An arginine projects from a beta strand at an otherwise largely acidic site on the RNA-binding protein KhpA, from unclassified Acidobacteriota. The binder is an antibody Fv. Structures and outcomes alike come from prediction, with no binding measured.

Target, possibly one domain of the protein: MDPGEALLSVARRLVDRPEAVRLGVEGPAGEASFLLDVAPEERGKLIGREGRVIKALRTLLAARDARLGHHHDLDVGDD

Starting Fv: VH: QVQLVQSGAEVKKPGASVKVSCKASGYTFKYLAIHWVRQAPGQGLEWMGNIYPYDGVTNYAEKFKNRVTMTRDTSISTAYMELSRLRSDDTAVYYCARKSNTQYLAYWGQGTLVTVSS VL: DIVMTQSPLSLPVTPGEPASISCRSSQNLVDSDGKTYLEWYLQKPGQSPQLLIYKGSNRASGVPDRFSGSGSGTDFTLKISRVEAEDVGVYYCFQSYQKPLTFGQGTKVEIK

A model of the two together, with the target as the first chain:
Amino acid sequence: MDPGEALLSVARRLVDRPEAVRLGVEGPAGEASFLLDVAPEERGKLIGREGRVIKALRTLLAARDARLGHHHDLDVGDD
Amino acid sequence: QVQLVQSGAEVKKPGASVKVSCKASGYTFKYLAIHWVRQAPGQGLEWMGNIYPYDGVTNYAEKFKNRVTMTRDTSISTAYMELSRLRSDDTAVYYCARKSNTQYLAYWGQGTLVTVSS
Amino acid sequence: DIVMTQSPLSLPVTPGEPASISCRSSQNLVDSDGKTYLEWYLQKPGQSPQLLIYKGSNRASGVPDRFSGSGSGTDFTLKISRVEAEDVGVYYCFQSYQKPLTFGQGTKVEIK
């Protein structure tokens, strides 16, 4: 599965309104930046307390990146 | 490189509908939201709504919710904004703009003048 | 809705002099991450708006360093250290914190 679409799928399972979660992708494959756009009231669900959720997602992405020689960034924002 | 090219100016009568197109190039269309913003003559900018091309999900400003429909055709990288039941105070330049991950409305179309007059 | 209030609404300037535009939001635009959802746009005469400043203080690509953004919370400022003739137009602040997205009323900068 494409890493951006995998991140979108996970994010949609973590929020109360999955249809409002959007994936932004900029840059070439293997070196893209990913943005998970959510409503303000849902940002905490993707960030987590002290950033624990978003940090876990970044760690998983970085592990996949290291295995494949990729360089992706992940952030949470508003659409 | 990134470009948003809009359809040409239109003149409409009150009660009609208008559909403005916004063709995108230079990036992967489906993953970045298209926003619509209008500007009446001599007035400021007003956000109308947006669409996420991947799945067609929209958000509309309450003012336009009952009269606006935003759609897209990903096969030709084009977004559309349709405004119905036009009134004279809908006379404005209508812009499309692309959301960016770090810079919110980084790229704007050239604008489409819609004139509503009897 | 978040109301964005700009001051002044009209700003005649002398070339080479500094200019300053204020923007106040009716709600805090900084999230729990510390990100600021405030942008500045310039609309030159006859043109589409163009992004100048994003996330409160970052210059967009190609924007000269005479433009700077500052502020936090609900109070934001755009400064032009030395106004040039090409800087004339209408400046808008904009919040991307929550829908509906909203602009300030605009500040018209013109050469006197």
């Amino acid at each position: 599965m494409d890493p951006g679409e995998a991140l979108l799928s996970v994010a949609r399972r973590l929020v109360d309104r999955p249809e409002a979660v959007r994936l932004g992708v900029e840059g070439p494959a293997g070196e893209a930046s990913f943005l998970l756009d959510v409503a303000p009231e849902e940002r905490g669900k993707l960030i987590g307390r002290e950033g624990r959720v978003i940090k876990a997602l970044r760690t998983l992405l970085a592990a996949r990146d290291a295995r494949l020689g990729h360089h992706h960034d992940l952030d949470v924002g508003d659409d | 490189q990134v470009q948003l090219v809009q359809s040409g100016a239109e003149v409409k009568k009150p009660g009609a509908s208008v559909k403005v197109s916004c063709k995108a190039s230079g990036y992967t269309f489906k993953y970045l939201a298209i926003h619509w913003v209008r500007q009446a003559p001599g007035q400021g900018l007003e956000w109308m709504g947006n669409i996420y091309p991947y799945d067609g999900v929209t958000n509309y400003a309450e003012k336009f919710k009952n009269r606006v429909t935003m759609t897209r055709d990903t096969s030709i990288s084009t977004a559309y904004m349709e405004l119905s039941r036009l009134r004279s105070d809908d006379t404005a330049v209508y812009y499309c703009a692309r959301k960016s991950n770090t810079q919110y409305l980084a790229y704007w179309g050239q604008g489409t003048l819609v004139t509503v007059s009897s | 809705d978040i109301v964005m209030t700009q001051s002044p609404l009209s700003l005649p300037v002398t070339p080479g002099e500094p200019a300053s535009i204020s923007c106040r939001s009716s709600q805090n635009l900084v999230d729990s991450d510390g990100k600021t959802y405030l942008e500045w746009y310039l609309q030159k005469p006859g043109q589409s708006p163009q992004l100048l400043i994003y996330k409160g203080s970052n210059r967009a690509s190609g924007v000269p360093d005479r433009f700077s953004g500052s502020g936090s919370g609900t109070d934001f400022t755009l400064k032009i250290s030395r106004v040039e003739a090409e800087d004339v137009g209408v400046y808008y602040c904009f919040q991307s914190y929550q829908k509906p997205l909203t602009f300030g009323q605009g500040t018209k900068v013109e050469i006197k």

Numbering is sequential along each chain. H: and L: mark the binder's heavy and light chains, and unprefixed residues are the target's. Each mutant is built on and compared with the baseline, the best design so far.

The swap L:p.Tyr37Ile replaces a CDR-L1 ring lying against Arg43. Under it, predicted affinity goes down. The complex cannot be modelled reliably; perhaps isoleucine lacks the flat face that suits arginine.

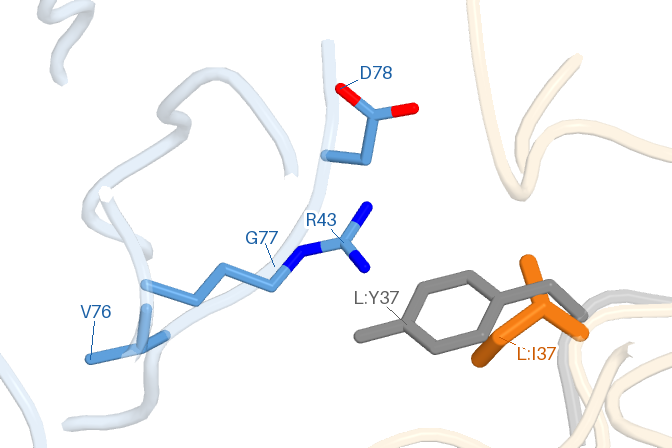
L:p.Tyr37Ile overlaid on the baseline pose near Arg43 and Asp78, with the old side chain gray, the new one orange and target residues blue. Throughout, dashed lines are the polar contacts of just the one model drawn; some don't hold up in repeat predictions, and the text doesn't count them.

In CDR-H2, H:p.Tyr52Asp removes a ring that covers Arg22 and Leu23 and hydrogen-bonds to the Leu23 backbone. This binder should bind far less avidly than the baseline. Its placement is uncertain. Aspartate could pair with arginine, but probably cannot replace the ring's reach and surface.

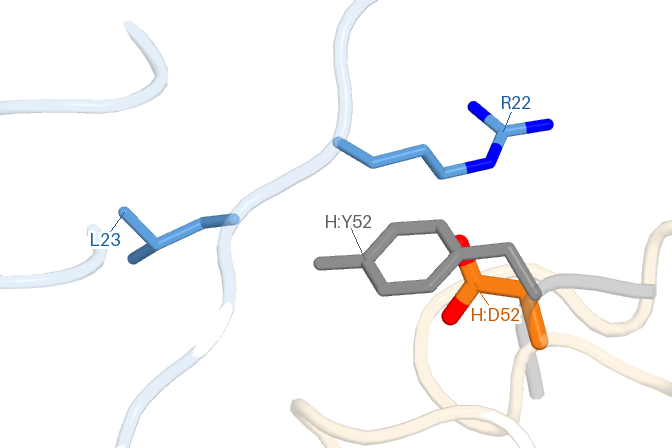
H:p.Tyr52Asp with Arg22 and Leu23.

Here H:p.Arg98Tyr and L:p.Tyr37Asp are examined, replacing a CDR-H3 salt bridge to Glu26 and the ring against Arg43. Predicted binding is greatly diminished, with no dependable pose. Both swaps make the binder more negative, which may suit this acidic site poorly.

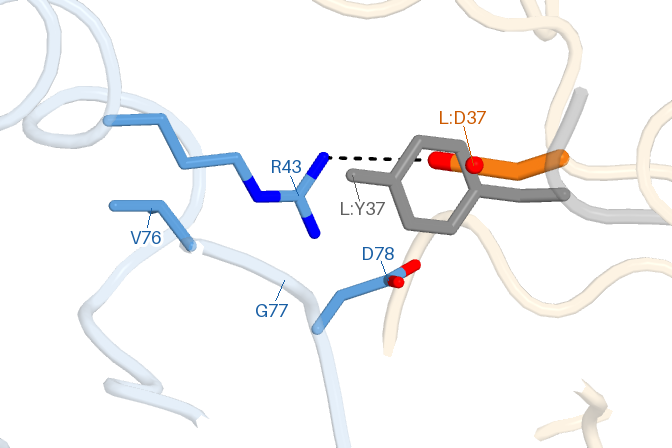
L:p.Tyr37Asp with Arg43 and Asp78.

Variant H:p.Tyr31Phe drops the hydroxyl from a CDR-H1 residue that hydrogen-bonds to Glu5 and rests on Leu23 and Val25. Computed affinity decreases. No clear pose emerges, suggesting that the hydroxyl helps anchor this arrangement.

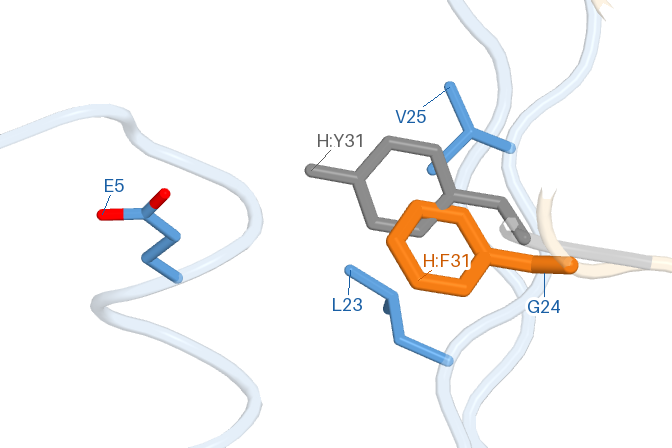
H:p.Tyr31Phe with Glu5, Leu23 and Val25.

H:p.Asn101Val comes with L:p.Tyr37Lys, again opposite Arg43. In CDR-H3, H:Asn101 hydrogen-bonds to Gly24, Glu26 and Ser33 and touches Leu35. The pair is predicted to be detrimental, and the pose is unresolved. Valine has no hydrogen-bonding side chain and lysine may repel Arg43, so either could be responsible.

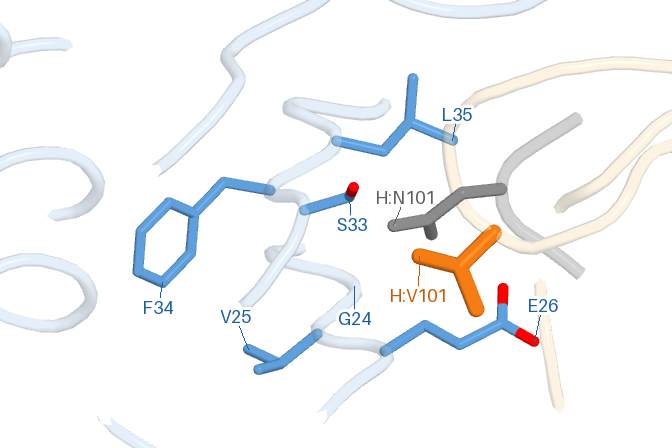
H:p.Asn101Val with Gly24, Glu26, Ser33 and Leu35.

H:p.Tyr52Leu and H:p.Tyr54Lys replace the ring over Arg22 and Leu23 and another that grazes Glu5. The mutant is expected to associate far less readily. It has no reliable placement; leucine's inability to bond to the Leu23 backbone through its side chain may contribute.

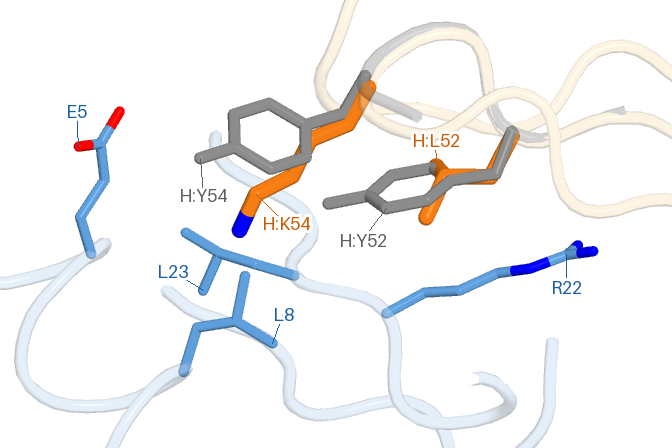
H:p.Tyr52Leu and H:p.Tyr54Lys overlaid on the baseline pose near Glu5, Leu8, Arg22 and Leu23.

H:p.Thr28Leu and H:p.Leu32Gln alter CDR-H1, where the threonine has no lasting contact and the leucine leans on Glu26. Under these swaps, predicted affinity goes up, and the mutant becomes the baseline. H:Leu28 meets Val25, Ala29 and Phe34, while H:Gln32 lies along Gly24 and Val25 and hydrogen-bonds to the Val25 backbone. The pose shifts, bringing H:Lys30 and H:Tyr31 to Asp2 and parting H:Ser100 from Glu26. Added nonpolar contact and backbone bonding plausibly both help, though their shares are unknown.

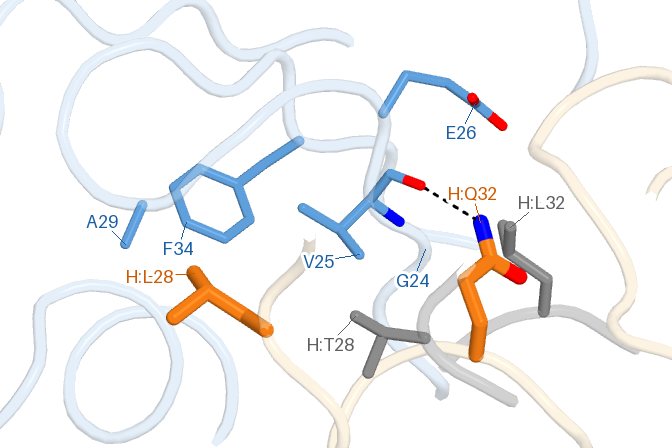
H:p.Thr28Leu and H:p.Leu32Gln with Gly24, Val25, Glu26, Ala29 and Phe34.

H:p.Tyr31Phe returns in this setting, where the tyrosine hydrogen-bonds to Asp2 and the Glu5 backbone, touches Gly4, Leu23 and Val25, and pairs backbones with Val25. This binder should bind far more avidly, and it is the new baseline. H:Phe31 sits against Glu5, Leu23 and Val25, keeping the backbone pairing. CDR-H2 regains contacts with Arg22 and Leu23, while H:Leu28 leaves Ala29 and Phe34. The shifted pose seems to seat a purely nonpolar ring better, so the same swap can have opposite effects in different surroundings.

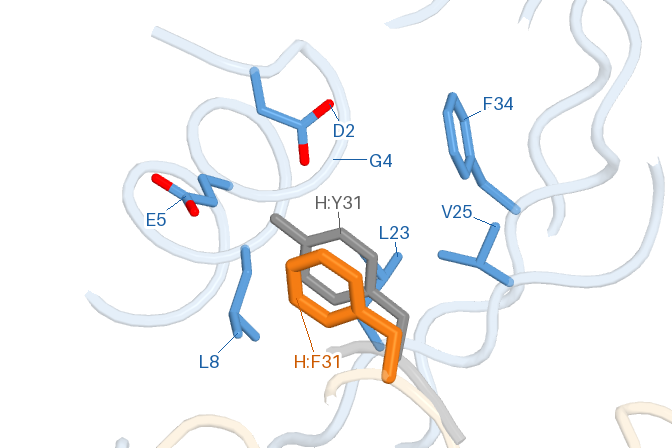
H:p.Tyr31Phe with Asp2, Glu5, Leu23 and Val25.

Here L:p.Asp33Gln is examined, at a CDR-L1 salt bridge to Arg43. Predicted binding is essentially unaffected, and the baseline stays. Glutamine only brushes Arg43 and Ile47, which suggests the bridge contributes little.

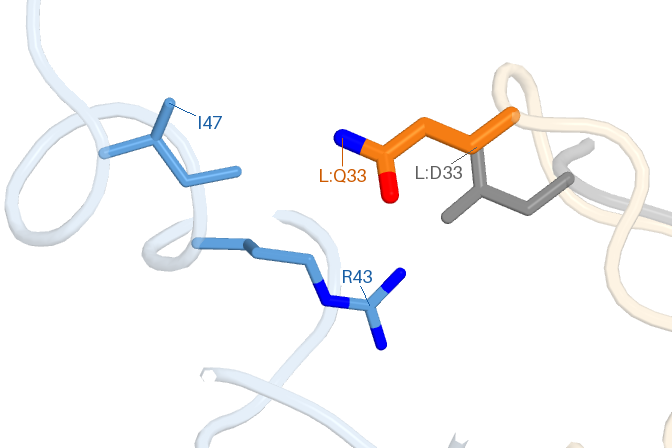
L:p.Asp33Gln with Arg43 and Ile47.

Variant H:p.Phe31Glu with L:p.Tyr37Val replaces the ring on Glu5, Leu23 and Val25 and a tyrosine now hydrogen-bonded to Asp78. Computed affinity decreases sharply, and no trustworthy pose remains. A carboxylate between nonpolar side chains and Glu5 is a likely cause, although it is not tested alone.

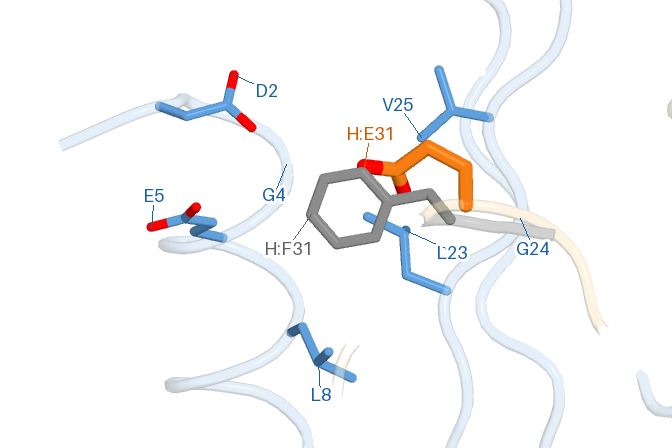
H:p.Phe31Glu overlaid on the baseline pose near Glu5, Leu23 and Val25.

H:p.Asn59Ile changes a CDR-H2 residue skimming Arg22, and H:p.Leu105Phe a CDR-H3 residue with no persistent target contact. The pair is predicted to be beneficial and enters the baseline. Neither new residue engages the target more, so direct contacts do not explain the gain. CDR-H3 may settle differently: H:Lys99 bridges to Asp79, H:Asn101 regains the Gly24 backbone and H:Gln103 meets Leu35, though H:Gln32 loses a bond to Glu26.

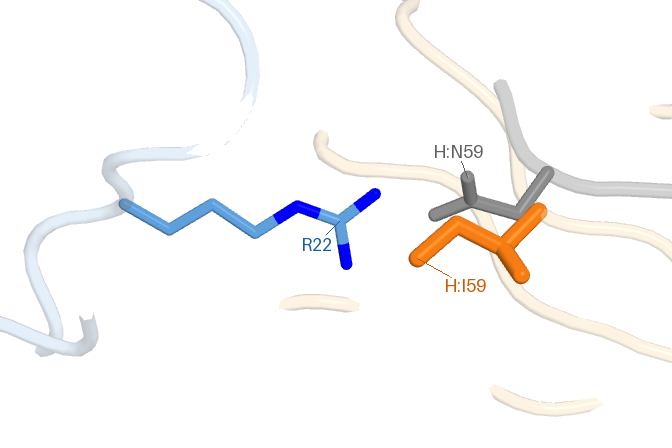
H:p.Asn59Ile with Arg22.

H:p.Leu28Ile alters a contact with Val25, while H:p.Tyr107Gly removes a CDR-H3 ring just reaching Glu26. The mutant is expected to associate far less readily. Isoleucine still meets Val25, but glycine makes no steady contact, H:Arg98 loses its bridge to Glu26, and L:Tyr37 no longer lies against Asp78. The missing ring may have supported the loop, but the swaps cannot be separated.

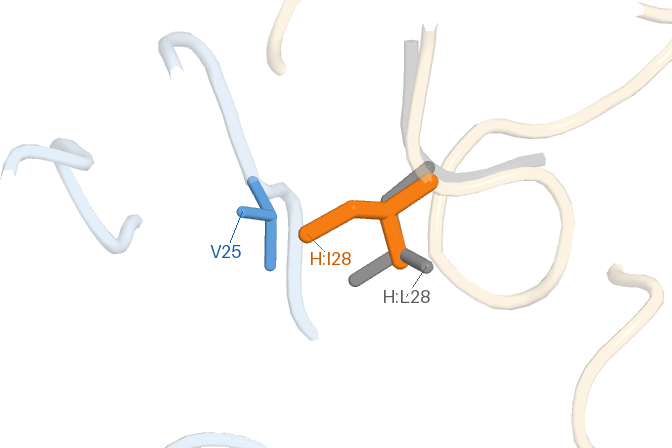
H:p.Leu28Ile with Val25.

L:p.Asp33Tyr and L:p.Tyr37Val replace the bridge to Arg43 and the bond to Asp78. Under these swaps, predicted affinity holds about steady, and the baseline is kept. L:Tyr33 lies against Arg43, L:Val37 is out of contact, and H:Gln103 loses its bond to the Asp78 backbone. These light-chain positions appear tolerant in this pose, which points toward H:Glu31 as the trouble in the earlier pairing with L:Val37.

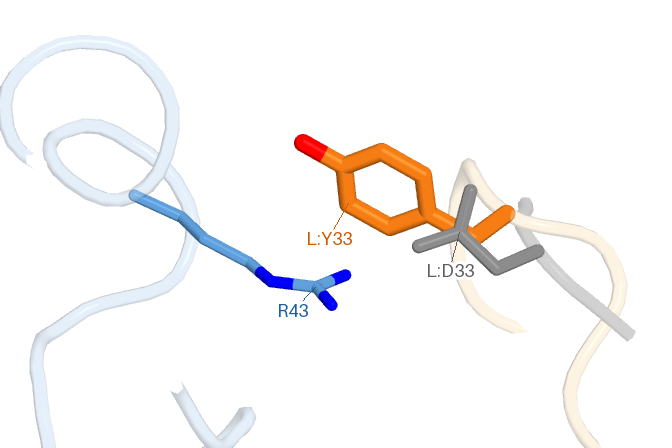
L:p.Asp33Tyr with Arg43.

H:p.Tyr54Glu replaces a ring that now rests on the helix residues Glu5 and Leu8. This binder should bind far less avidly. Glutamate keeps Leu8 and forms a salt bridge with Arg12, but H:Phe31 loses Glu5 and Leu23, and H:Lys99 trades Asp79 for Asp78. The new bridge apparently cannot repay the disturbed packing, and nearby Glu5 may repel the charge.

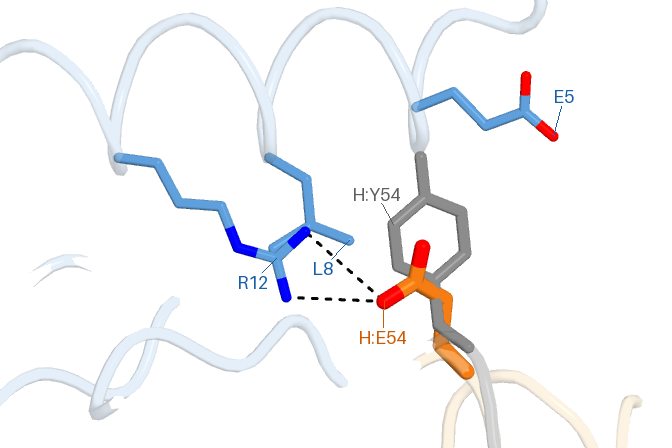
H:p.Tyr54Glu with Glu5, Leu8 and Arg12.

Here H:p.Tyr52Asn and H:p.Arg98Leu are examined, removing the ring over Arg22 and Leu23 and the bridge to Glu26. Predicted binding is greatly diminished, and the model finds no convincing arrangement. Both residues hold the same target strand, so either loss could matter.

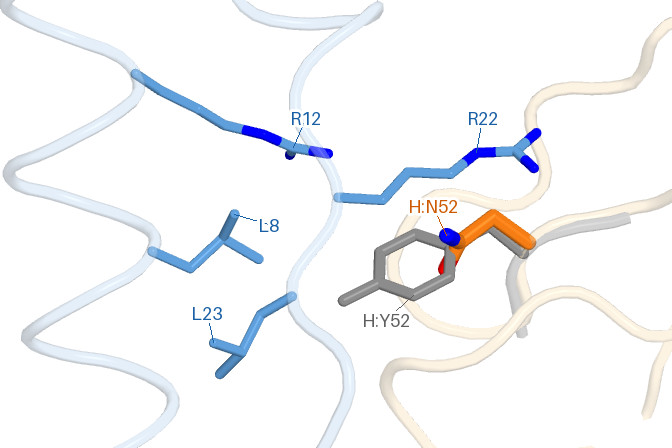
H:p.Tyr52Asn overlaid on the baseline pose near Arg22 and Leu23.

Variant H:p.Tyr52Gln with H:p.Asn101Lys replaces that same ring and the asparagine bonded to Gly24, Glu26 and Ser33. Computed affinity decreases steeply. In a shifted pose, H:Gln52 bonds to Asp79 instead, and H:Lys101 touches Glu26 and Ser33 but loses Gly24. H:Phe31 also leaves Glu5 and Leu23. The binder seems to slide toward the acidic tail at the expense of its hold on strand and helix.

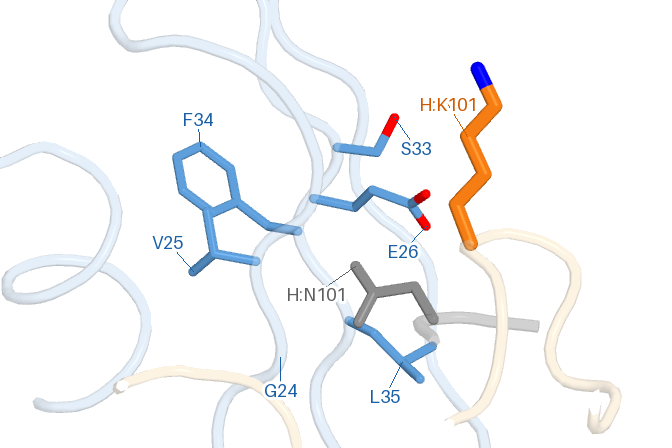
H:p.Asn101Lys with Gly24, Glu26, Ser33 and Leu35.

H:p.Asn101Arg changes only the asparagine that fits against Gly24, Glu26, Ser33 and Leu35. It is predicted to be strongly detrimental. Arginine touches Glu26 and bonds to Ser33, but the Gly24 bond disappears and the pose shifts, separating H:Phe31 from Leu23 and H:Lys99 from Asp79. Taken with valine and lysine, this suggests the spot needs a short polar side chain able to bond to backbone.

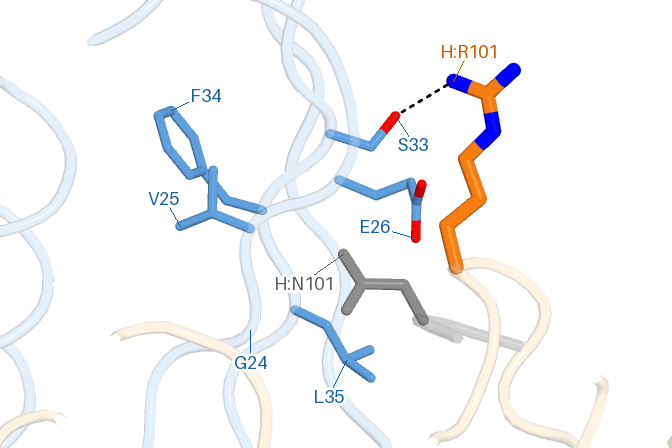
H:p.Asn101Arg with Gly24, Glu26, Ser33 and Leu35.

The best design carries H:p.Thr28Leu, H:p.Tyr31Phe, H:p.Leu32Gln, H:p.Asn59Ile and H:p.Leu105Phe, with the light chain unchanged. It is predicted to bind far better than the start, through a confidently modelled interface.

Final Fv: VH: QVQLVQSGAEVKKPGASVKVSCKASGYLFKFQAIHWVRQAPGQGLEWMGNIYPYDGVTIYAEKFKNRVTMTRDTSISTAYMELSRLRSDDTAVYYCARKSNTQYFAYWGQGTLVTVSS VL: DIVMTQSPLSLPVTPGEPASISCRSSQNLVDSDGKTYLEWYLQKPGQSPQLLIYKGSNRASGVPDRFSGSGSGTDFTLKISRVEAEDVGVYYCFQSYQKPLTFGQGTKVEIK

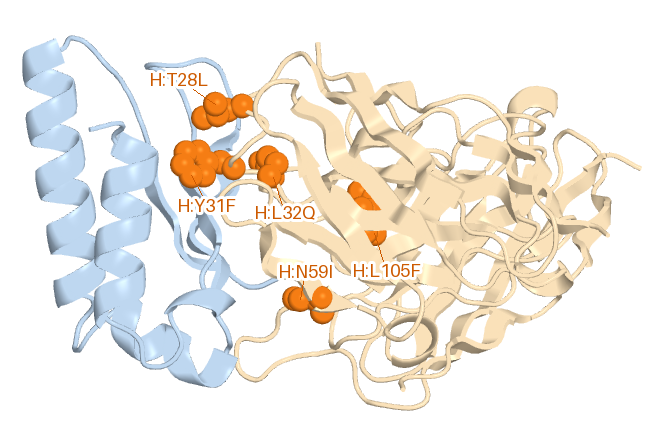
The final complex, with the target pale blue, the binder pale orange and side chains that differ from the start as orange spheres.

The predictions favor a heavy chain that grips the strand from Arg22 to Glu26 and the neighboring helix. That means aromatic rings at H:31, H:52 and H:54, with phenylalanine preferred at H:31 once H:Leu28 and H:Gln32 are in place against Val25. Backbone hydrogen bonds from H:Gln32, H:Tyr52 and the compact H:Asn101 hold the strand, while H:Arg98, H:Lys30 and H:Lys99 complement the acidic residues around it. H:Ile59 and H:Phe105 are favored as a pair, probably indirectly, and L:33 and L:37 allow some latitude in the final pose.

The models disfavor acids in place of the heavy-chain rings and long basic side chains at H:101, despite the site's negative charge. Every mutant that replaces H:Tyr52, H:Arg98 or H:Tyr107 also fares poorly, though the last two are changed only alongside other swaps. A new salt bridge is not expected to be worth disturbing the packing on Leu23 and the helix.